Interviewer: The target is a DUF552 domain-containing protein from Archaea, possibly just one domain of it, and the binder is a 63-residue minibinder.

Target sequence: MEMRRSGGREVIVWKLRGKLDDDSALKFECMVLNSDYRGENILLDLRDLDEVTLMGRRSIDRVVRGARNMGASVEIIPPDSGSDAPYSILPYRKP

Starting binder sequence: MRPSDYLKLIDEAVPPEVVKLPEEEQRKRLRRYLEENLPGSISVQVPVPGEPNATFYFFRFRN

Structure prediction before any mutation:
């Protein structure tokens, strides 16, 4: 009997498109972190995100960290942004 | 097949005009496209119910 965990050389792609706010990012997080990704190869495709809130970014970070903690390889494809840097997370500044 | 090859397939499968369609129609078009171009290798869940302003596409490729 053969274990097929990595036998297919599976690639999982999570593609997000549009505006990712706090609620939608949490929904994404809940939808993906209910499975075991040990040994999987994951591509997180953010090229078509137009906007992401600060808390939405934290949800994405939790997803990436959670999958890696399970033993997955996660590659992030950042927004292409081009001339319209829609992925605008400003450095945190204290008053 | 390299990760960049999968991204090309996804880009061809979800062009801007497909994004405008109802979720069930998007799913049918995407399933048909991937089955015709990657027979025997695909488990696909796209699109999923999401927030009004965001869409999530989940693909799983085997090969």
């Amino acid at each position: 009997m053969e274990m097929r965990r990595s036998g297919g050389r599976e690639v999982i792609v999570w593609k997000l498109r549009g505006k990712l706010d706090d609620d939608s990012a949490l929904k994404f997080e809940c939808m993906v972190l209910n499975s075991d990704y040990r040994g999987e190869n994951i591509l997180l495709d953010l090229r078509d995100l137009d906007e992401v809130t600060l808390m939405g970014r934290r949800s994405i970070d939790r997803v990436v960290r959670g999958a890696r903690n399970m033993g997955a390889s996660v590659e992030i494809i950042p927004p292409d942004s081009g001339s319209d840097a829609p992925y605008s997370i400003l450095p945190y500044r204290k008053p | 097949m390299r990760p960049s090859d999968y991204l090309k397939l996804i880009d061809e499968a979800v062009p801007p005009e497909v994004v405008k369609l109802p979720e069930e129609e998007q799913r049918k078009r995407l399933r048909r496209y991937l089955e015709e171009n990657l027979p025997g290798s695909i488990s696909v869940q796209v699109p999923v119910p999401g927030e009004p302003n965001a869409t999530f596409y989940f693909f799983r490729f085997r090969n």

Where do they meet?

Designer: The binder's third strand pairs with the target strand running from Glu10 to Arg17. On one side lies a target helix bearing Ser24, Lys27, Phe28, Met31 and Val32. On the other, the binder's first helix reaches the target's Leu43, Asp45, Arg47 and Ile77. All structures and binding changes here are computed predictions, not observations.

Interviewer: Each mutant is compared with the working design, the best so far. Does changing the binder's phenylalanine 61 to glycine make it better or worse?

Designer: Far worse, by prediction, with no reliable bound structure. Phe61 makes a backbone hydrogen bond with the target's Val11 and rests against its Val13. Glycine probably removes that hydrophobic cover and loosens the strand.

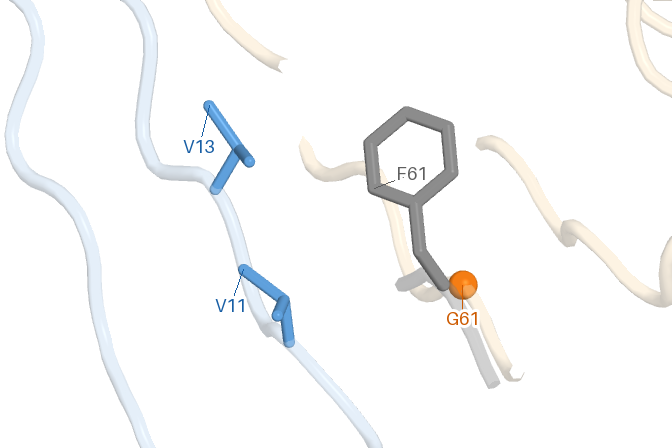
Phenylalanine 61 to glycine near the target's Val11 and Val13, with the old side chain gray, the new one orange and target residues blue. Here and below, any dashes link polar atoms that lie close in one sampled model; the text follows the consensus of the predictions, so the two can differ.

Interviewer: Do aspartate 11 to tyrosine and asparagine 53 to serine together favour binding?

Designer: They are predicted to disfavour it. Ser53 keeps the backbone pairing with the target's Lys19 and adds hydrogen bonds to Lys19 and Asp21. But Tyr11 finds no stable contact, whereas Asp11 forms a salt bridge with the target's Arg47. That loss may outweigh the gains.

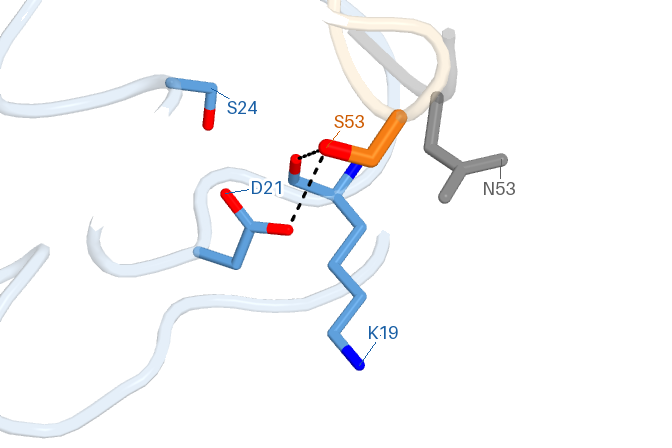
Asparagine 53 to serine, with the target's Lys19, Asp21 and Ser24.

Interviewer: How does affinity change with leucine 7 to valine plus isoleucine 10 to leucine?

Designer: Predicted affinity falls. Leu7 sits against the target's Leu43, Asp45, Arg47 and Ile77, a patch the shorter valine only grazes. Leu10 keeps the target's Val13 and Lys15 and adds Asp45, so lost reach at position 7 is the likelier cause.

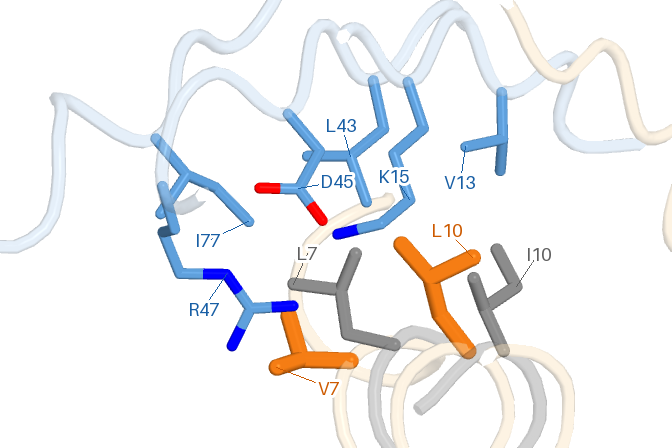
Leucine 7 to valine and isoleucine 10 to leucine, with the target's Val13, Lys15, Leu43, Asp45, Arg47 and Ile77.

Interviewer: What happens to binding in the tyrosine 6 to tryptophan mutant?

Designer: It is expected to go down. Either ring on this first helix lies against the target's Val11, so the larger one gains no new partner. The contacts don't explain the decline.

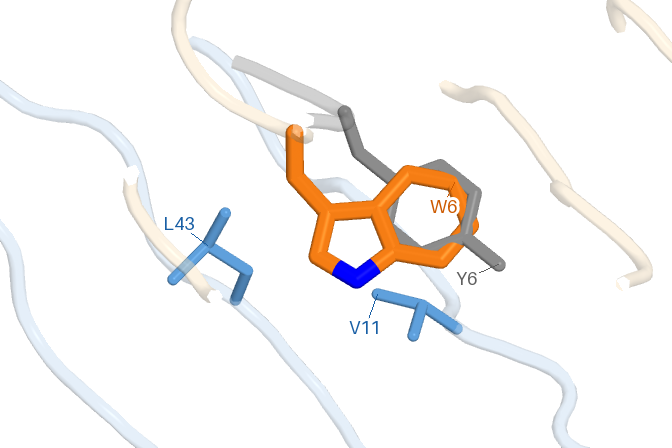
Tyrosine 6 to tryptophan, with the target's Val11 and Leu43.

Interviewer: Suppose we introduce glycine 50 to lysine and phenylalanine 56 to valine?

Designer: Modelled binding weakens. From the third strand, Phe56 reaches the target's Leu16, Leu20, Ser24, Lys27, Phe28 and Met31. Valine retains only Leu16 and Phe28, probably underfilling this largely hydrophobic pocket. Lys50 also gives up glycine's faint contact with the target's Lys27, and either mutation could contribute.

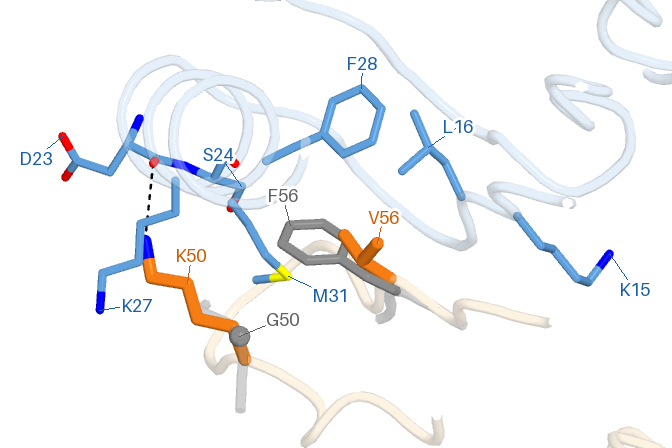
Phenylalanine 56 to valine and glycine 50 to lysine, with target residues including Leu16, Lys27, Phe28 and Met31.

Interviewer: Does aspartate 11 to glutamate give a better or a worse binder?

Designer: A worse one, in the prediction. Glutamate keeps the salt bridge to the target's Arg47, leans against it, and avoids the like charge of the target's Asp45. Those contacts don't account for the result, though a longer, more flexible side chain may cost more to hold still.

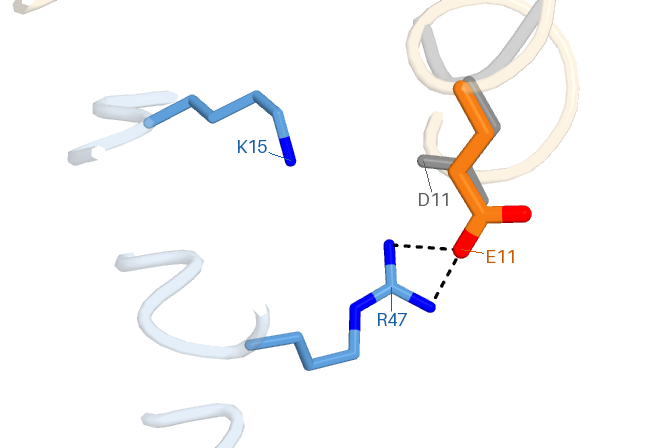
Aspartate 11 to glutamate, with the target's Lys15 and Arg47.

Interviewer: Is binding favoured by valine 48 to alanine with asparagine 53 to alanine?

Designer: It is predicted to be disfavoured. Ala48 loses valine's contact with the target's Met31. Ala53 touches the target's Lys19, but the backbone pairing passes to the binder's Ala54. The binder's Phe56 and Phe58 also lose the target's Leu20 and Phe28 respectively, suggesting looser hydrophobic packing.

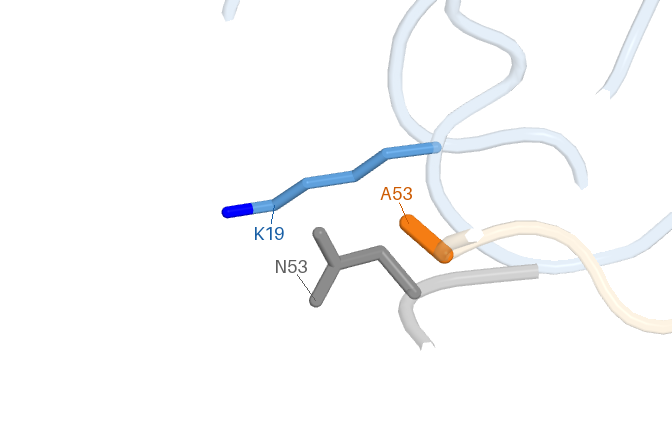
Asparagine 53 to alanine, with the target's Lys19.

Interviewer: Describe the affinity change from leucine 7 to aspartate and alanine 54 to phenylalanine.

Designer: Computed affinity drops. Phe54 reaches the target's Leu16, Leu20, Ser24 and Phe28, far more than alanine does. Asp7, however, trades leucine's packing for salt bridges to the target's Lys15 and Arg47, close to its negative Asp45, and the binder's Asp11 loses its own bridge. That trade may cancel any benefit from the ring.

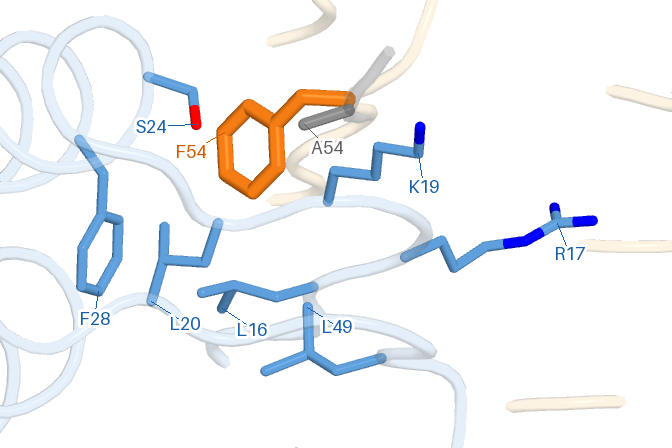
Alanine 54 to phenylalanine, with target residues including Leu16, Leu20, Ser24 and Phe28.

Interviewer: What happens to binding with proline 49 to tyrosine?

Designer: It is predicted to go up, and this becomes the working design. Pro49, in the second strand, offers a backbone hydrogen bond to the target's Lys27. Tyrosine instead lies against the target's Met31, taking over from the binder's Val48, while the binder's Glu51 gains a salt bridge to Lys27. The ring plausibly covers methionine better, and tyrosine generally suits a strand better than proline.

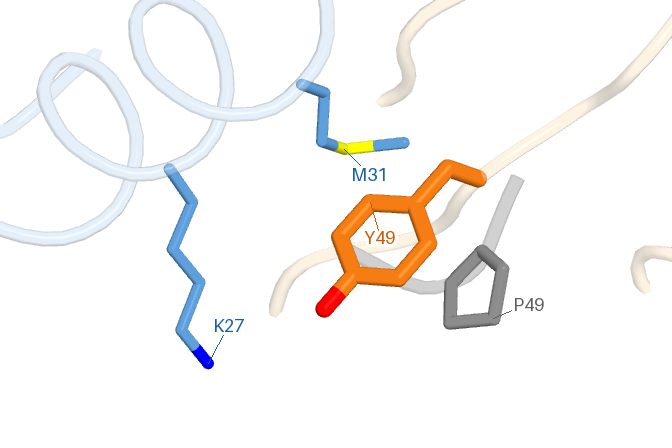
Proline 49 to tyrosine, with the target's Lys27 and Met31.

Interviewer: Suppose proline 3 to aspartate and leucine 30 to alanine are added?

Designer: Modelled binding improves greatly, and both join Tyr49 in the working design. The reason is unclear. Asp3 keeps proline's contact with the target's Leu43 but approaches the like-charged Glu75. Position 30, in the binder's third helix, has no lasting target contact either way. The binder's Tyr57 gains packing and a hydrogen bond with the target's Arg17, so the effect may be indirect, and neither mutation can be credited alone.

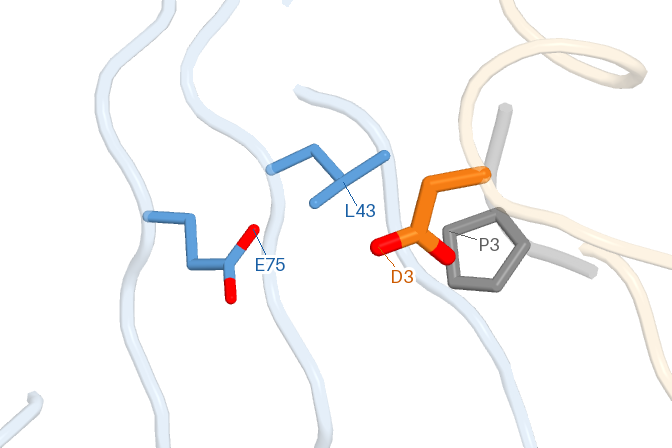
Proline 3 to aspartate, with the target's Leu43 and Glu75.

Interviewer: Is the binder better or worse with phenylalanine 56 to lysine and arginine 62 to tyrosine?

Designer: Much worse, as predicted by the model. Lys56 hydrogen-bonds to the backbone of the target's Ser24 but loses Leu20 and Met31, and puts a charge beside Leu16 and Phe28. Tyr62 only brushes the target's Arg9 and Glu10, giving up arginine's salt bridge to Glu10. Both changes plausibly hurt.

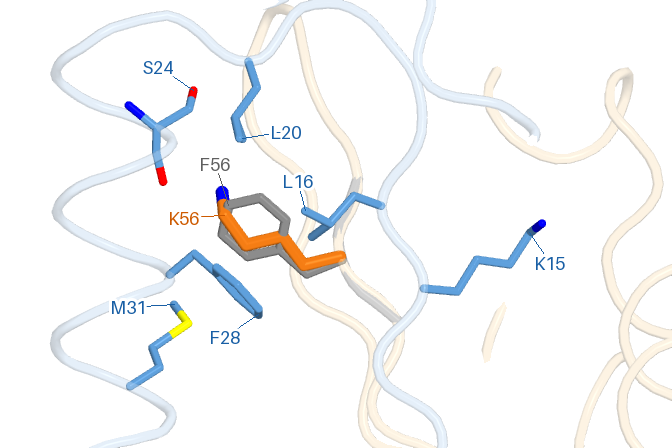
Phenylalanine 56 to lysine, with target residues including Leu16, Leu20, Ser24, Phe28 and Met31.

Interviewer: Does phenylalanine 59 to aspartate favour or disfavour binding?

Designer: The prediction strongly disfavours it, and no dependable pose emerges. Phe59 pairs through its backbone with the target's Val13 and covers Val13 and Lys15. Aspartate might seem suited to the lysine, but it is a poor strand former and probably cannot replace that nonpolar surface.

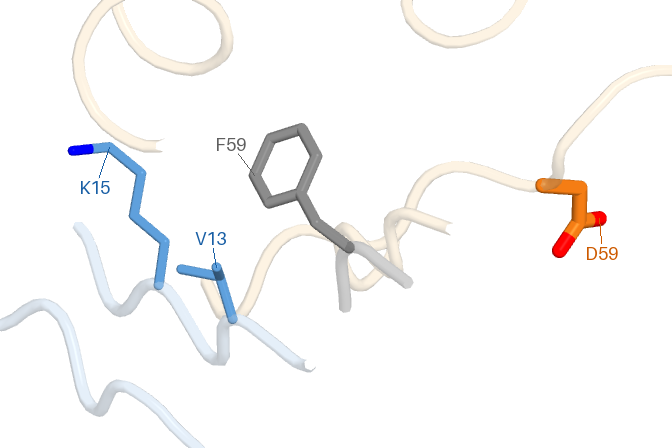
Phenylalanine 59 to aspartate, overlaid on the working design's pose, with the target's Val13 and Lys15.

Interviewer: How does affinity respond to valine 14 to isoleucine with phenylalanine 56 to isoleucine?

Designer: Predicted affinity falls. In its loop, Ile14 keeps valine's contacts with the target's Lys15 and Arg17. Ile56 holds the target's Leu16 and Phe28 but loses Leu20, Ser24 and Met31. Being hydrophobic seems insufficient there without the ring's reach.

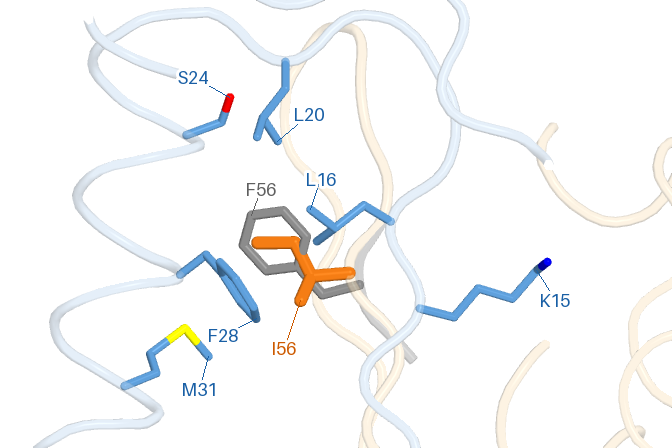
Phenylalanine 56 to isoleucine, with target residues including Leu16, Leu20, Ser24, Phe28 and Met31.

Interviewer: What happens with phenylalanine 56 to arginine and phenylalanine 58 to arginine?

Designer: Binding is expected to drop sharply, and the model cannot place the binder with confidence. Phe58 normally nestles against the target's Trp14, Phe28, Met31 and Val32, extending the patch Phe56 covers. Burying positive charges in that greasy surface is probably too costly.

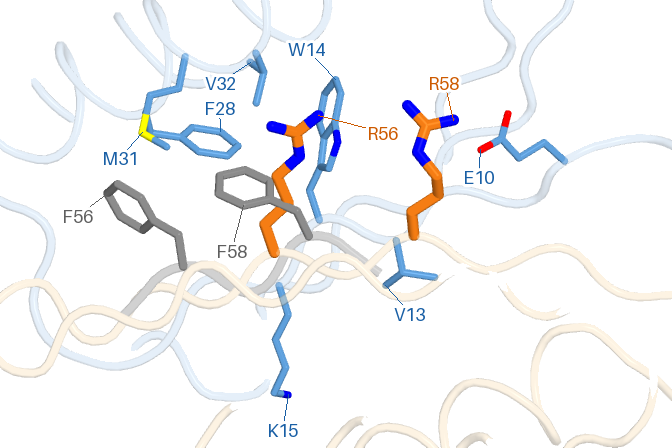
Phenylalanine 56 to arginine and phenylalanine 58 to arginine, overlaid on the working design's pose, with target residues including Trp14, Phe28, Met31 and Val32.

Interviewer: Suppose glutamate 51 to methionine accompanies phenylalanine 56 to valine?

Designer: Computed binding weakens. Met51 still touches the target's Ser24 and Lys27 but cannot form glutamate's salt bridge to the lysine. Val56 keeps only the target's Phe28. The mutant gives up both a charge pair and pocket filling, and their shares can't be separated.

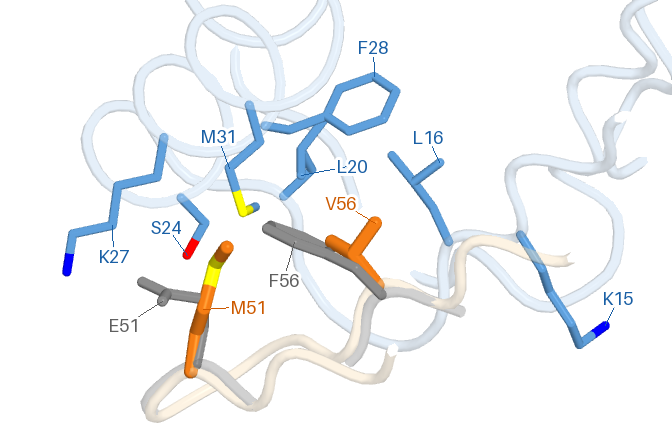
Phenylalanine 56 to valine and glutamate 51 to methionine, with target residues including Ser24, Lys27, Phe28 and Met31.

Interviewer: Do tyrosine 6 to phenylalanine and tyrosine 57 to serine make a better or a worse binder?

Designer: A far worse one is predicted. Ser57 keeps the backbone pairing with the target's Lys15 but loses the ring's packing against Lys15 and Arg17, and the hydrogen bond to Arg17. Phe6 leaves the target's Val11 and only skims Val13. The binder's Asp3 and Leu7 also lose the target's Leu43, suggesting the first helix shifts.

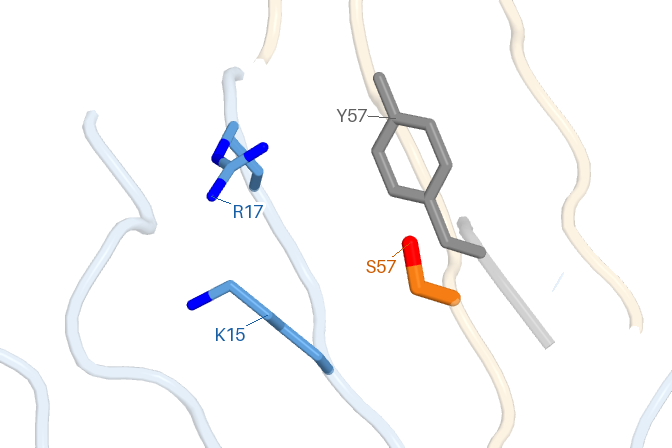
Tyrosine 57 to serine, with the target's Lys15 and Arg17.

Interviewer: Is binding favoured by aspartate 11 to tryptophan with valine 14 to glutamine?

Designer: It is heavily disfavoured in the prediction, which yields no trustworthy complex. Tryptophan cannot make Asp11's salt bridge to the target's Arg47, and polar glutamine may not reproduce Val14's fit against the target's Lys15. Without a pose, those explanations are tentative.

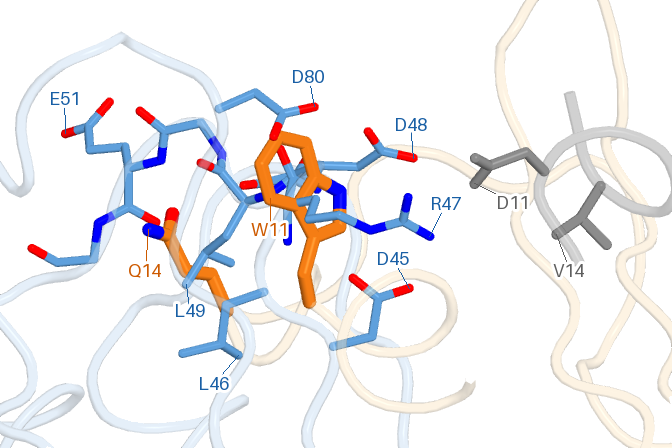
Aspartate 11 to tryptophan and valine 14 to glutamine, overlaid on the working design's pose, with target residues including Gly18, Asp45 and Arg47.

Interviewer: Which design comes out best overall?

Designer: The one carrying proline 3 to aspartate, leucine 30 to alanine and proline 49 to tyrosine. Its predicted binding is far better than the starting design's, and its interface is modelled with confidence.

Final binder sequence: MRDSDYLKLIDEAVPPEVVKLPEEEQRKRARRYLEENLPGSISVQVPVYGEPNATFYFFRFRN

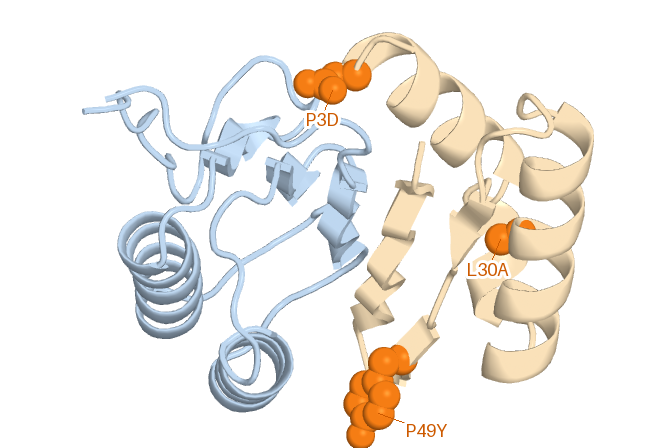
The whole final complex, with the target pale blue, the binder pale orange and the side chains that differ from the start as orange spheres.

Interviewer: So what does this target want from a binder?

Designer: The predictions favour a strand that pairs with the target's backbone and carries aromatic rings on both faces. On one face, the binder's Phe56 and Phe58 fill the hydrophobic patch around the target's Leu16, Phe28 and Met31. On the other, the binder's Tyr57, Phe59 and Phe61 cover the target's Val13, Lys15 and Arg17. Nearby, Tyr49 on the binder adds packing against the target's Met31 and, in the final model, a hydrogen bond to its Lys27.

The binder's first helix does best with Tyr6, a full-sized Leu7 and a short, acidic Asp11 facing the target's Arg47. Around the rim, the favoured design pairs its Glu51 with the target's Lys27, and its Arg60 and Arg62 with the target's Glu10. Asp3 and Ala30 in the binder are supported only as a pair.

The predictions argue against shrinking the strand's rings, putting charges on the hydrophobic patches, or replacing the binder's Asp11 with anything bulkier among the residues tried.